The binder covered a largely helical surface of its target, a bacterial UPF0033 domain-containing protein. Nonpolar side chains lay there among charged ones, with loop residues at the margins.

Target sequence: MRLTAEPAQTICDDTGQTYVVDAHLDVRGLICPAPALESLKATMALRPGQVLEIVGDWVESKFEVPAAILRPGFSILAILEDEESDLWKIYVRRDH

Starting binder: SREERLKIAFARFIDDLIRDLENGVEIDDELLDILLDMAEDDPSLGALADAIRNYRIARRRRQ

Backbone model:
Amino acid sequence: MRLTAEPAQTICDDTGQTYVVDAHLDVRGLICPAPALESLKATMALRPGQVLEIVGDWVESKFEVPAAILRPGFSILAILEDEESDLWKIYVRRDH
Amino acid sequence: SREERLKIAFARFIDDLIRDLENGVEIDDELLDILLDMAEDDPSLGALADAIRNYRIARRRRQ
């Protein structure tokens, strides 16, 4: 789709499996519980099977976001830290 | 362990959320529906379900 300016992105997990990222959410600057709430909302807006990249910078949210996402039964595909920019990235798949 | 950290993080998320609801922080209906569904599938989240329902009652009285 070419209506957005975002380039296609692929990530690789630690088992070697790759995924195409379908959507982007930036929760930098938000504090708990807002990052987890926004992550749930964005994940539910996907179609089943789609992948969301979540970018944040608050250390406590790095754990709250996956904790909230796992409860409805969605998948955490990867959690990455970017030492160059001091931020984390979490990749989520809406399984159902 | 990672599992223990996630369990603790979830409890904190729920506590923070209940506090926000009790203080009248604005949360949209789509999120409230998602949270209520999650809470109704998990008996340990009865306090969250109560907080959401009370929040919606209070909000309706303001309208």
């Amino acid at each position: 789709m070419r209506l957005t300016a975002e380039p296609a992105q692929t990530i690789c997990d630690d088992t070697g499996q790759t995924y195409v990222v379908d959507a982007h959410l930036d929760v930098r600057g938000l504090i708990c519980p807002a990052p987890a709430l926004e992550s749930l909302k964005a994940t539910m807006a996907l179609r089943p099977g789609q992948v969301l990249e979540i970018v944040g910078d608050w250390v406590e949210s790095k754990f709250e976001v996956p904790a909230a996402i796992l409860r409805p039964g969605f998948s955490i595909l990867a959690i990455l830290e970017d030492e160059e920019s001091d931020l984390w990235k979490i990749y989520v798949r809406r399984d159902h | 362990s990672r599992e223990e950290r996630l369990k603790i993080a979830f409890a904190r998320f729920i506590d923070d959320l209940i506090r926000d609801l009790e203080n009248g922080v604005e949360i949209d209906d789509e999120l409230l529906d998602i949270l209520l569904d999650m809470a109704e599938d998990d008996p340990s989240l009865g306090a969250l379900a109560d907080a959401i329902r009370n929040y919606r009652i209070a909000r309706r009285r303001r309208q």

The starting design, a 63-residue minibinder, met this surface with its first two helices and the adjoining loops. Each trial altered the working design, meaning the best one so far, and was compared with it. All structures and outcomes here were computed, and none was tested experimentally.

## Trial 1: Leu6 and Ala9

Leu6→Gln/Ala9→Leu changed the binder's first helix, where Leu6 had rested on target Pro66 and Ala67, and Ala9 on target Phe63 and Glu64. Under these replacements, predicted affinity fell sharply. The variant could not be placed reliably on the target, leaving no new contacts to interpret. Glutamine may have weakened a nonpolar contact, or leucine may have crowded the space alanine had occupied.

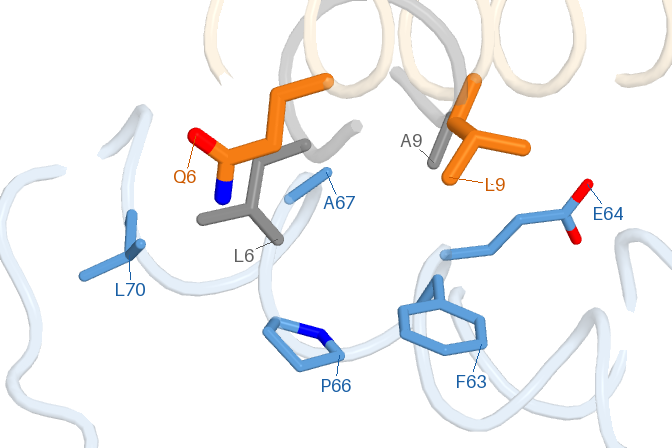
Leu6→Gln/Ala9→Leu near target Phe63, Glu64, Pro66 and Ala67, with old side chains in gray, new ones in orange and target residues in blue. Dashes in these pictures mark polar contacts in a single prediction; a bond that most other predictions lack is treated as absent in the text.

## Trial 2: Asp16 and Asp50

In Asp16→Ala/Asp50→Arg, the first-helix aspartate had touched target Pro33 and lain near the like charge of target Glu64. Binder Asp50, in the third helix, had no lasting target contact. The variant was predicted to be a stronger binder and became the working design. Ala16 settled against target Cys32 and Pro33, while Arg50 stayed off the interface. Relief of charge repulsion was a plausible reason, although both replacements removed negative charge and neither was tested alone.

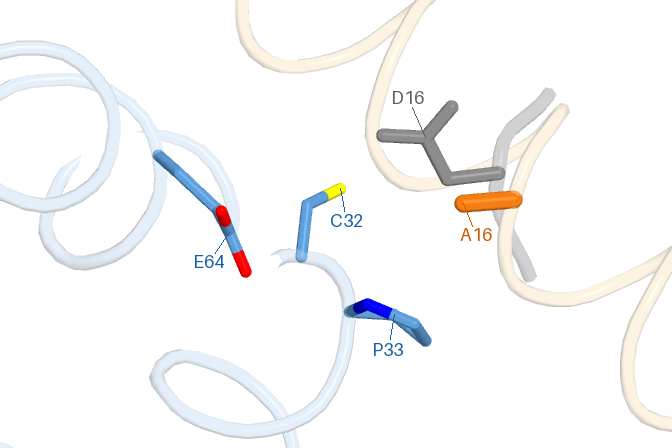
Asp16→Ala beside target Cys32, Pro33 and Glu64.

## Trial 3: Ala16

Ala16→Val enlarged the binder residue lying against target Cys32 and Pro33. The predicted effect on binding was essentially nil, and alanine stayed. Valine kept the same partners, and binder Leu6 picked up target Pro66. This spot apparently accepted either small nonpolar side chain without rewarding extra bulk.

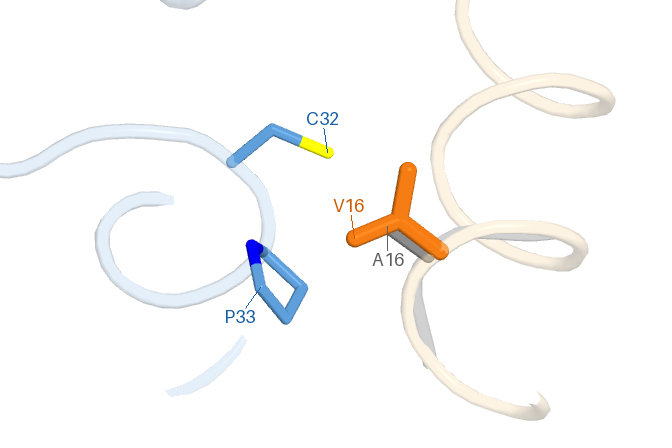
Ala16→Val with target Cys32 and Pro33.

## Trial 4: Ala9

Ala9→Arg put a long, positive side chain where the binder's alanine had touched target Phe63. Modelled affinity dropped steeply, and the replacement was discarded. Arginine lay against target Phe63 and Glu64 without forming a salt bridge, while binder Leu6 and Met38 gained target Pro66 and Pro72, respectively. Added contacts did not explain the loss. A likely reading was that the helices approached too closely here to house a large residue comfortably.

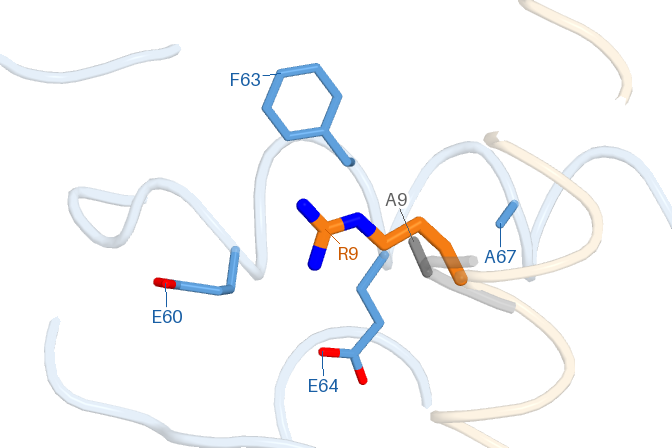
Ala9→Arg among target Glu60, Phe63, Glu64 and Ala67.

## Trial 5: Leu31 and Asp42

Leu31→Phe/Asp42→Arg altered the binder's second helix and the following loop. Leu31 had leaned on target Leu37, and Asp42 had formed a salt bridge with target Arg71. This variant was predicted to bind far more weakly than the working design and was set aside. No dependable bound arrangement emerged. Charge reversal opposite Arg71 could have turned attraction into repulsion, but the bulkier phenylalanine might also have interfered.

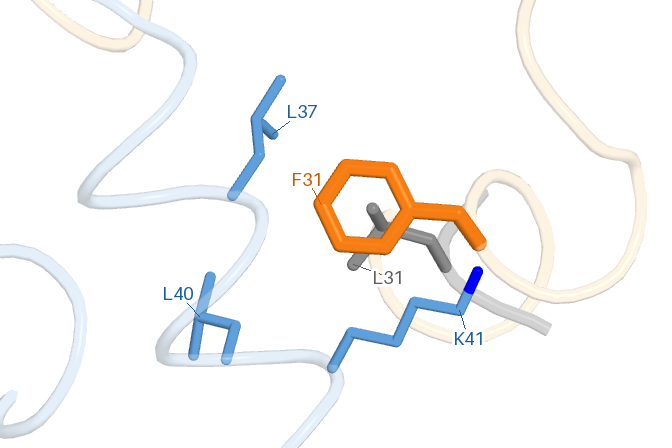
Leu31→Phe near target Leu37, Leu40 and Lys41.

## Trial 6: Asp42

Asp42→Trp changed only the binder's loop residue that had paired with target Arg71. Its computed effect on binding was strongly unfavorable, so aspartate remained. Tryptophan lay against Arg71, but the salt bridge was gone. Aromatic rings can interact well with arginine, yet this one seemed a poor substitute for a negative charge, consistent with the previous trial.

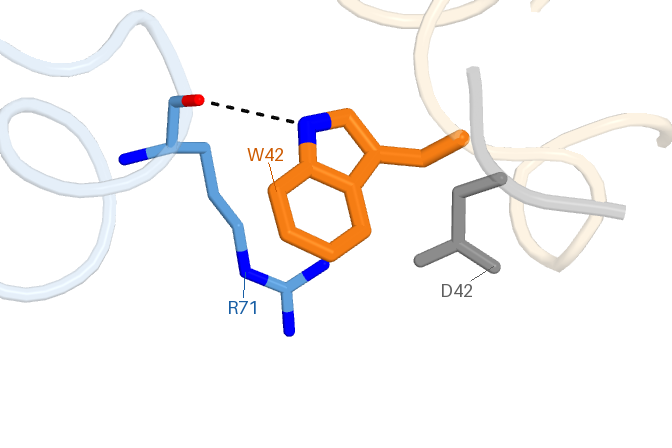
Asp42→Trp next to target Arg71.

## Trial 7: Leu17

Leu17→Thr placed a smaller, more polar residue in the binder's first helix, where leucine had met target Leu37. Predicted affinity rose, and Thr17 joined Ala16 and Arg50 in the working design. Threonine only grazed target Pro33 and Leu37, while binder Met38 gained contact with target Pro72. Trimming the side chain may have let the rest of the binder seat better, since the local contact itself became lighter.

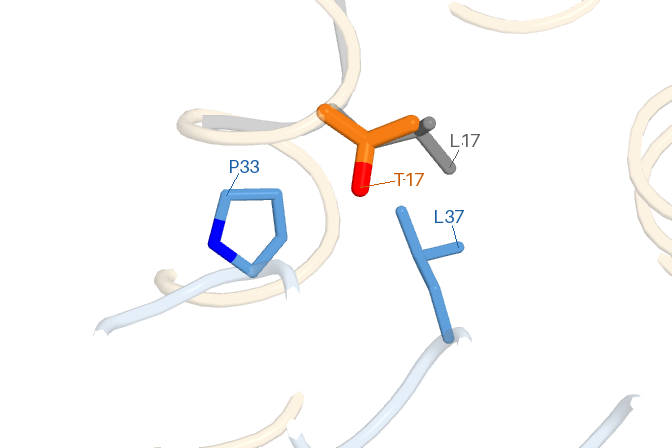
Leu17→Thr beside target Pro33 and Leu37.

## Trial 8: Ala9 and Leu31

Ala9→Lys/Leu31→Met lengthened side chains on both contacting helices. Ala9 had touched target Phe63 and Glu64, and Leu31 target Leu37 and Lys41. The variant was a much weaker binder in the predictions and was dropped. Lys9 formed a salt bridge with target Glu60 and still touched Phe63, while Met31 added target Leu40. Binder Phe13 and Glu30 also gained target Glu64 and Lys41, respectively. Crowding at position 9 may have outweighed these gains, though methionine's share was unknown.

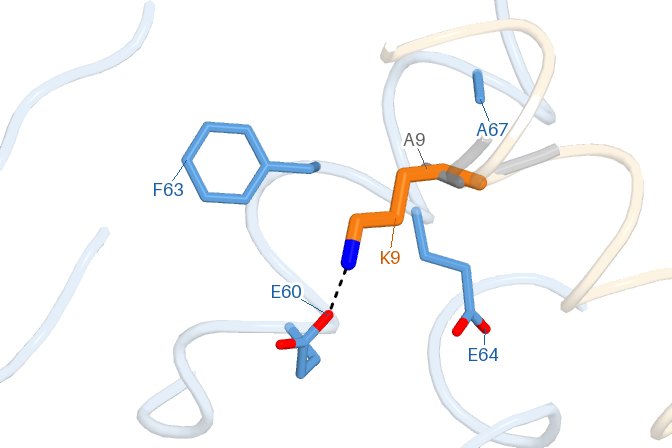
Ala9→Lys with target Glu60, Phe63, Glu64 and Ala67.

## Trial 9: Lys7 and Ile14

Lys7→Asp/Ile14→Val reversed a charge and shortened a nonpolar side chain in the binder's first helix. Neither original residue had touched the target consistently. The pair had no appreciable effect on predicted binding and was not retained. The new residues also made no steady target contact, which probably explained the indifference.

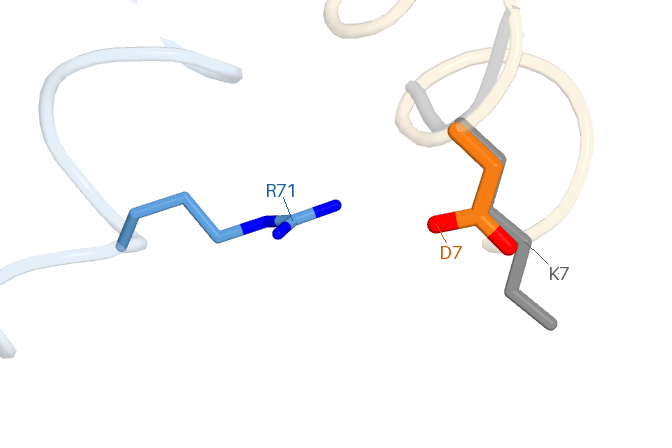
Lys7→Asp shown with target Arg71.

## Trial 10: Phe13 and Leu31

Phe13→Tyr/Leu31→Ile made conservative changes to the binder. Phe13 had nestled among target Pro33, Ala36, Leu37 and Ala68, and Leu31 against target Leu37 and Lys41. Modelled affinity held steady, leaving the working design unchanged.

Both new residues kept those partners, and Tyr13 also reached target Glu64. Elsewhere, binder Leu6 and Ile34 gained contacts while Ala9, Phe10 and Asp20 lost some. Preserving an aromatic ring and a branched nonpolar side chain seemed sufficient to maintain the fit.

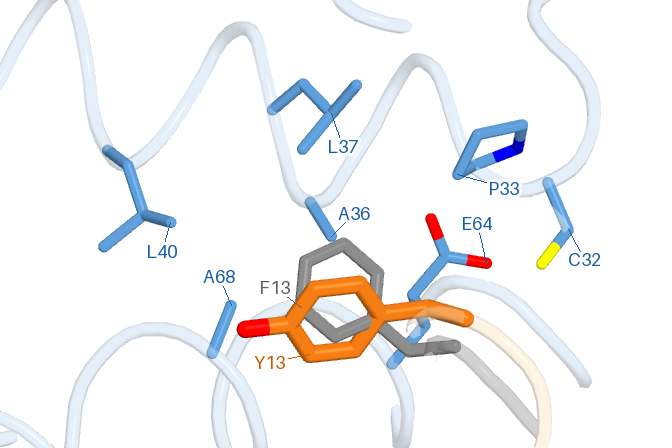
Phe13→Tyr among target Pro33, Ala36, Leu37, Glu64 and Ala68.

## Trial 11: Leu36 and Met38

Leu36→Gln/Met38→Leu changed the binder's second helix. Leu36 had no regular target partner, whereas Met38 had lain on target Arg71 and Pro72. The variant was predicted to bind about as well as the working design and was not adopted. Gln36 remained off the interface, Leu38 kept methionine's partners, and binder Ile34 gained target Leu40. Either nonpolar residue could apparently cover the proline and the hydrocarbon portion of the arginine.

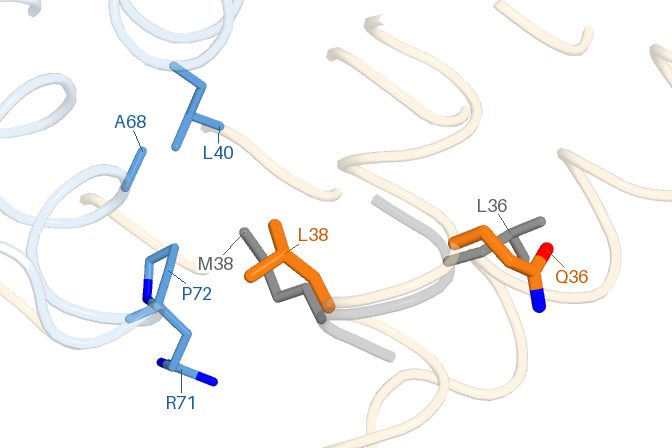
Leu36→Gln/Met38→Leu with target Leu40, Ala68, Arg71 and Pro72.

## Trial 12: Glu30

Glu30→Leu removed a negative charge from the binder's second helix, where glutamate had just brushed target Lys41. The predicted effect on binding was unfavorable, so glutamate stayed. Leucine made equally faint contact, offering no explanation from packing. Glutamate may have supplied a longer-range attraction to the lysine.

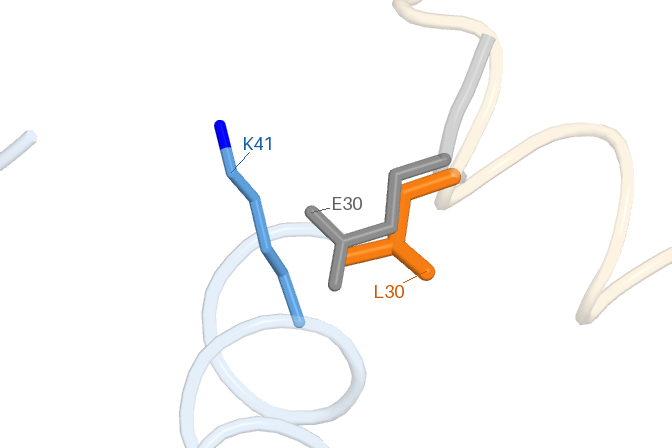
Glu30→Leu near target Lys41.

## Trial 13: Thr17

Thr17→His introduced a ring where the binder's threonine had lightly touched target Pro33 and Leu37. Computed affinity went down sharply, and threonine was kept. The model gave no trustworthy placement for this variant. Histidine may have been too bulky, which would agree with the earlier preference for threonine over leucine.

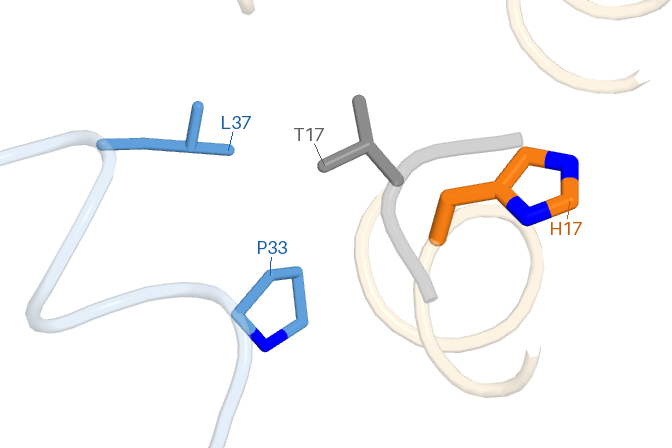
Thr17→His beside target Pro33 and Leu37.

## Trial 14: Ala9 and Phe10

Ala9→Val/Phe10→His altered neighbors in the binder's first helix. Ala9 had met target Phe63 and Glu64, and Phe10 had spanned target Ala67, Ala68 and Arg71. The variant was predicted to be a far weaker binder and was discarded.

Val9 kept alanine's partners, but His10 retained only Ala67. In the binder's second helix, Leu31 traded target Lys41 for Leu40, Leu35 lost target Leu37, and Met38 lost target Pro72. Reduced nonpolar coverage at position 10, crowding at position 9, or both could have been responsible.

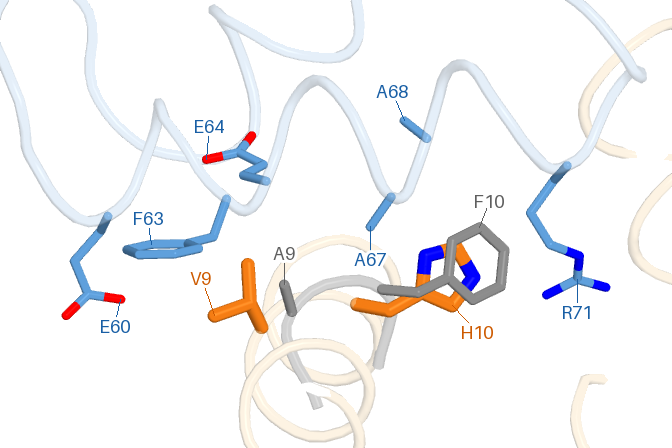
Ala9→Val/Phe10→His near target Phe63, Glu64, Ala67, Ala68 and Arg71.

## Trial 15: Thr17

Thr17→Met put a long, flexible side chain at the binder position that had skimmed target Pro33 and Leu37. Its modelled effect on binding was strongly unfavorable, and threonine again remained. Methionine pressed against both residues. Binder Leu6 gained target Phe63 and Leu31 gained target Leu40, but Leu35 lost target Leu37. Since leucine, histidine and methionine all fared worse than threonine, limited room seemed the best explanation.

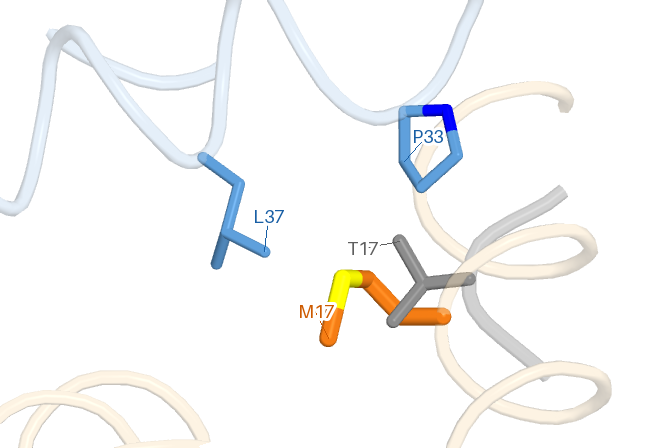
Thr17→Met with target Pro33 and Leu37.

## Trial 16: Phe13 and Asp28

Phe13→Leu/Asp28→Gln removed a ring and a charge from the binder. Phe13 had contacted target Pro33, Ala36, Leu37 and Ala68, while loop residue Asp28 had formed a salt bridge with target Lys41. Predicted affinity declined, and the pair was rejected. Leu13 no longer reached Leu37, and binder Phe10 lost Ala68. Gln28 lay against Lys41 and made a hydrogen bond in place of the salt bridge. Either thinner packing or the lost charge pairing could have accounted for the decline.

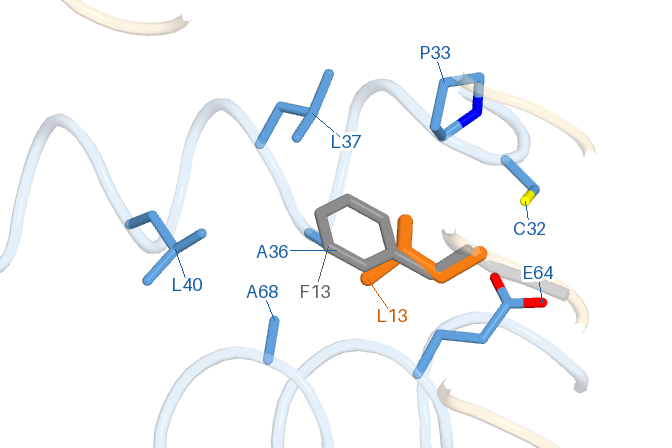
Phe13→Leu among target Pro33, Ala36, Leu37 and Ala68.

## Trial 17: Ala9 and Arg12

Ala9→Glu/Arg12→Ala made the binder's first helix more negative. Ala9 had rested on target Phe63 and Glu64, and Arg12 had only grazed target Cys32 and Glu64. The variant was expected to bind more weakly than the working design and was not kept. Glu9 preserved alanine's contacts but brought a like charge close to Glu64. Ala12 grazed the same residues as arginine, and binder Leu6 gained target Leu70. Repulsion, added bulk and the missing positive charge were all possible causes.

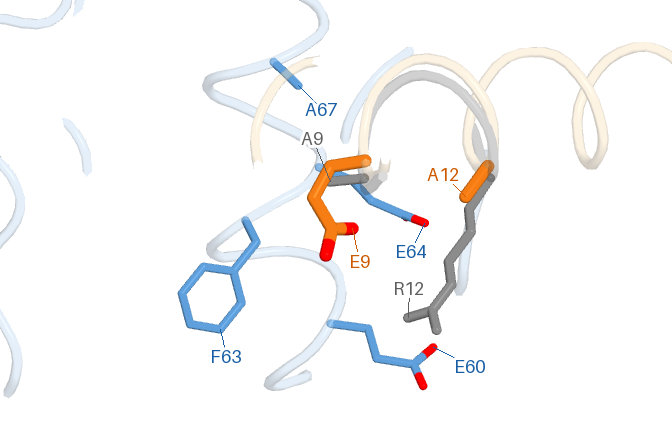
Ala9→Glu/Arg12→Ala near target Glu60, Phe63, Glu64 and Ala67.

## The final design and its target

The best design was the one reached in trial 7, carrying Asp16→Ala/Leu17→Thr/Asp50→Arg. It was predicted to bind far better than the starting design, with a confidently modelled interface.

Final binder: SREERLKIAFARFIDATIRDLENGVEIDDELLDILLDMAEDDPSLGALARAIRNYRIARRRRQ

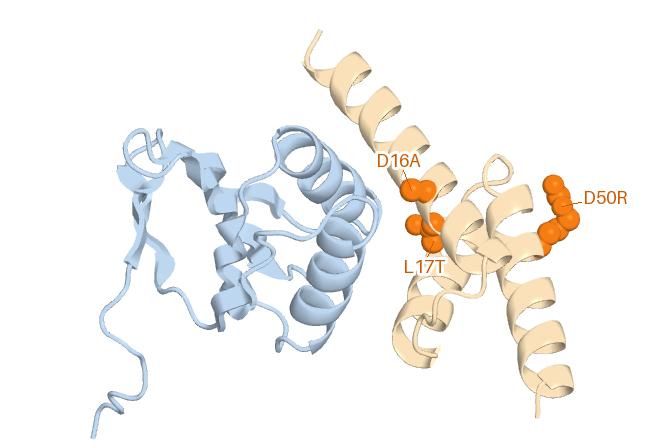
The final complex, with the target in pale blue, the binder in pale orange and side chains differing from the start as orange spheres.

The predictions favored an aromatic core in the binder's first helix: Phe10 across target Ala67, Ala68 and Arg71, and Phe13, or possibly tyrosine, among target Pro33, Ala36, Leu37 and Ala68. Nonpolar residues at binder positions 31, 34, 35 and 38 extended the cover over target Leu37, Met44 and Pro72. Acidic residues suited the target's positive charges, with binder Asp42 paired to Arg71 and Asp28 and Glu30 near Lys41. The evidence was clearest for Asp42 and Glu30, which were changed alone.

Beside the aromatic core, the predictions favored small side chains: alanine at binder position 9, alanine or valine at 16, and threonine at 17. Every variant that enlarged position 9 fared worse, although only arginine was tested alone. The changes to avoid were added bulk at 9 or 17, loss of the acids facing target Lys41 and Arg71, and probably negative charge close to target Glu64.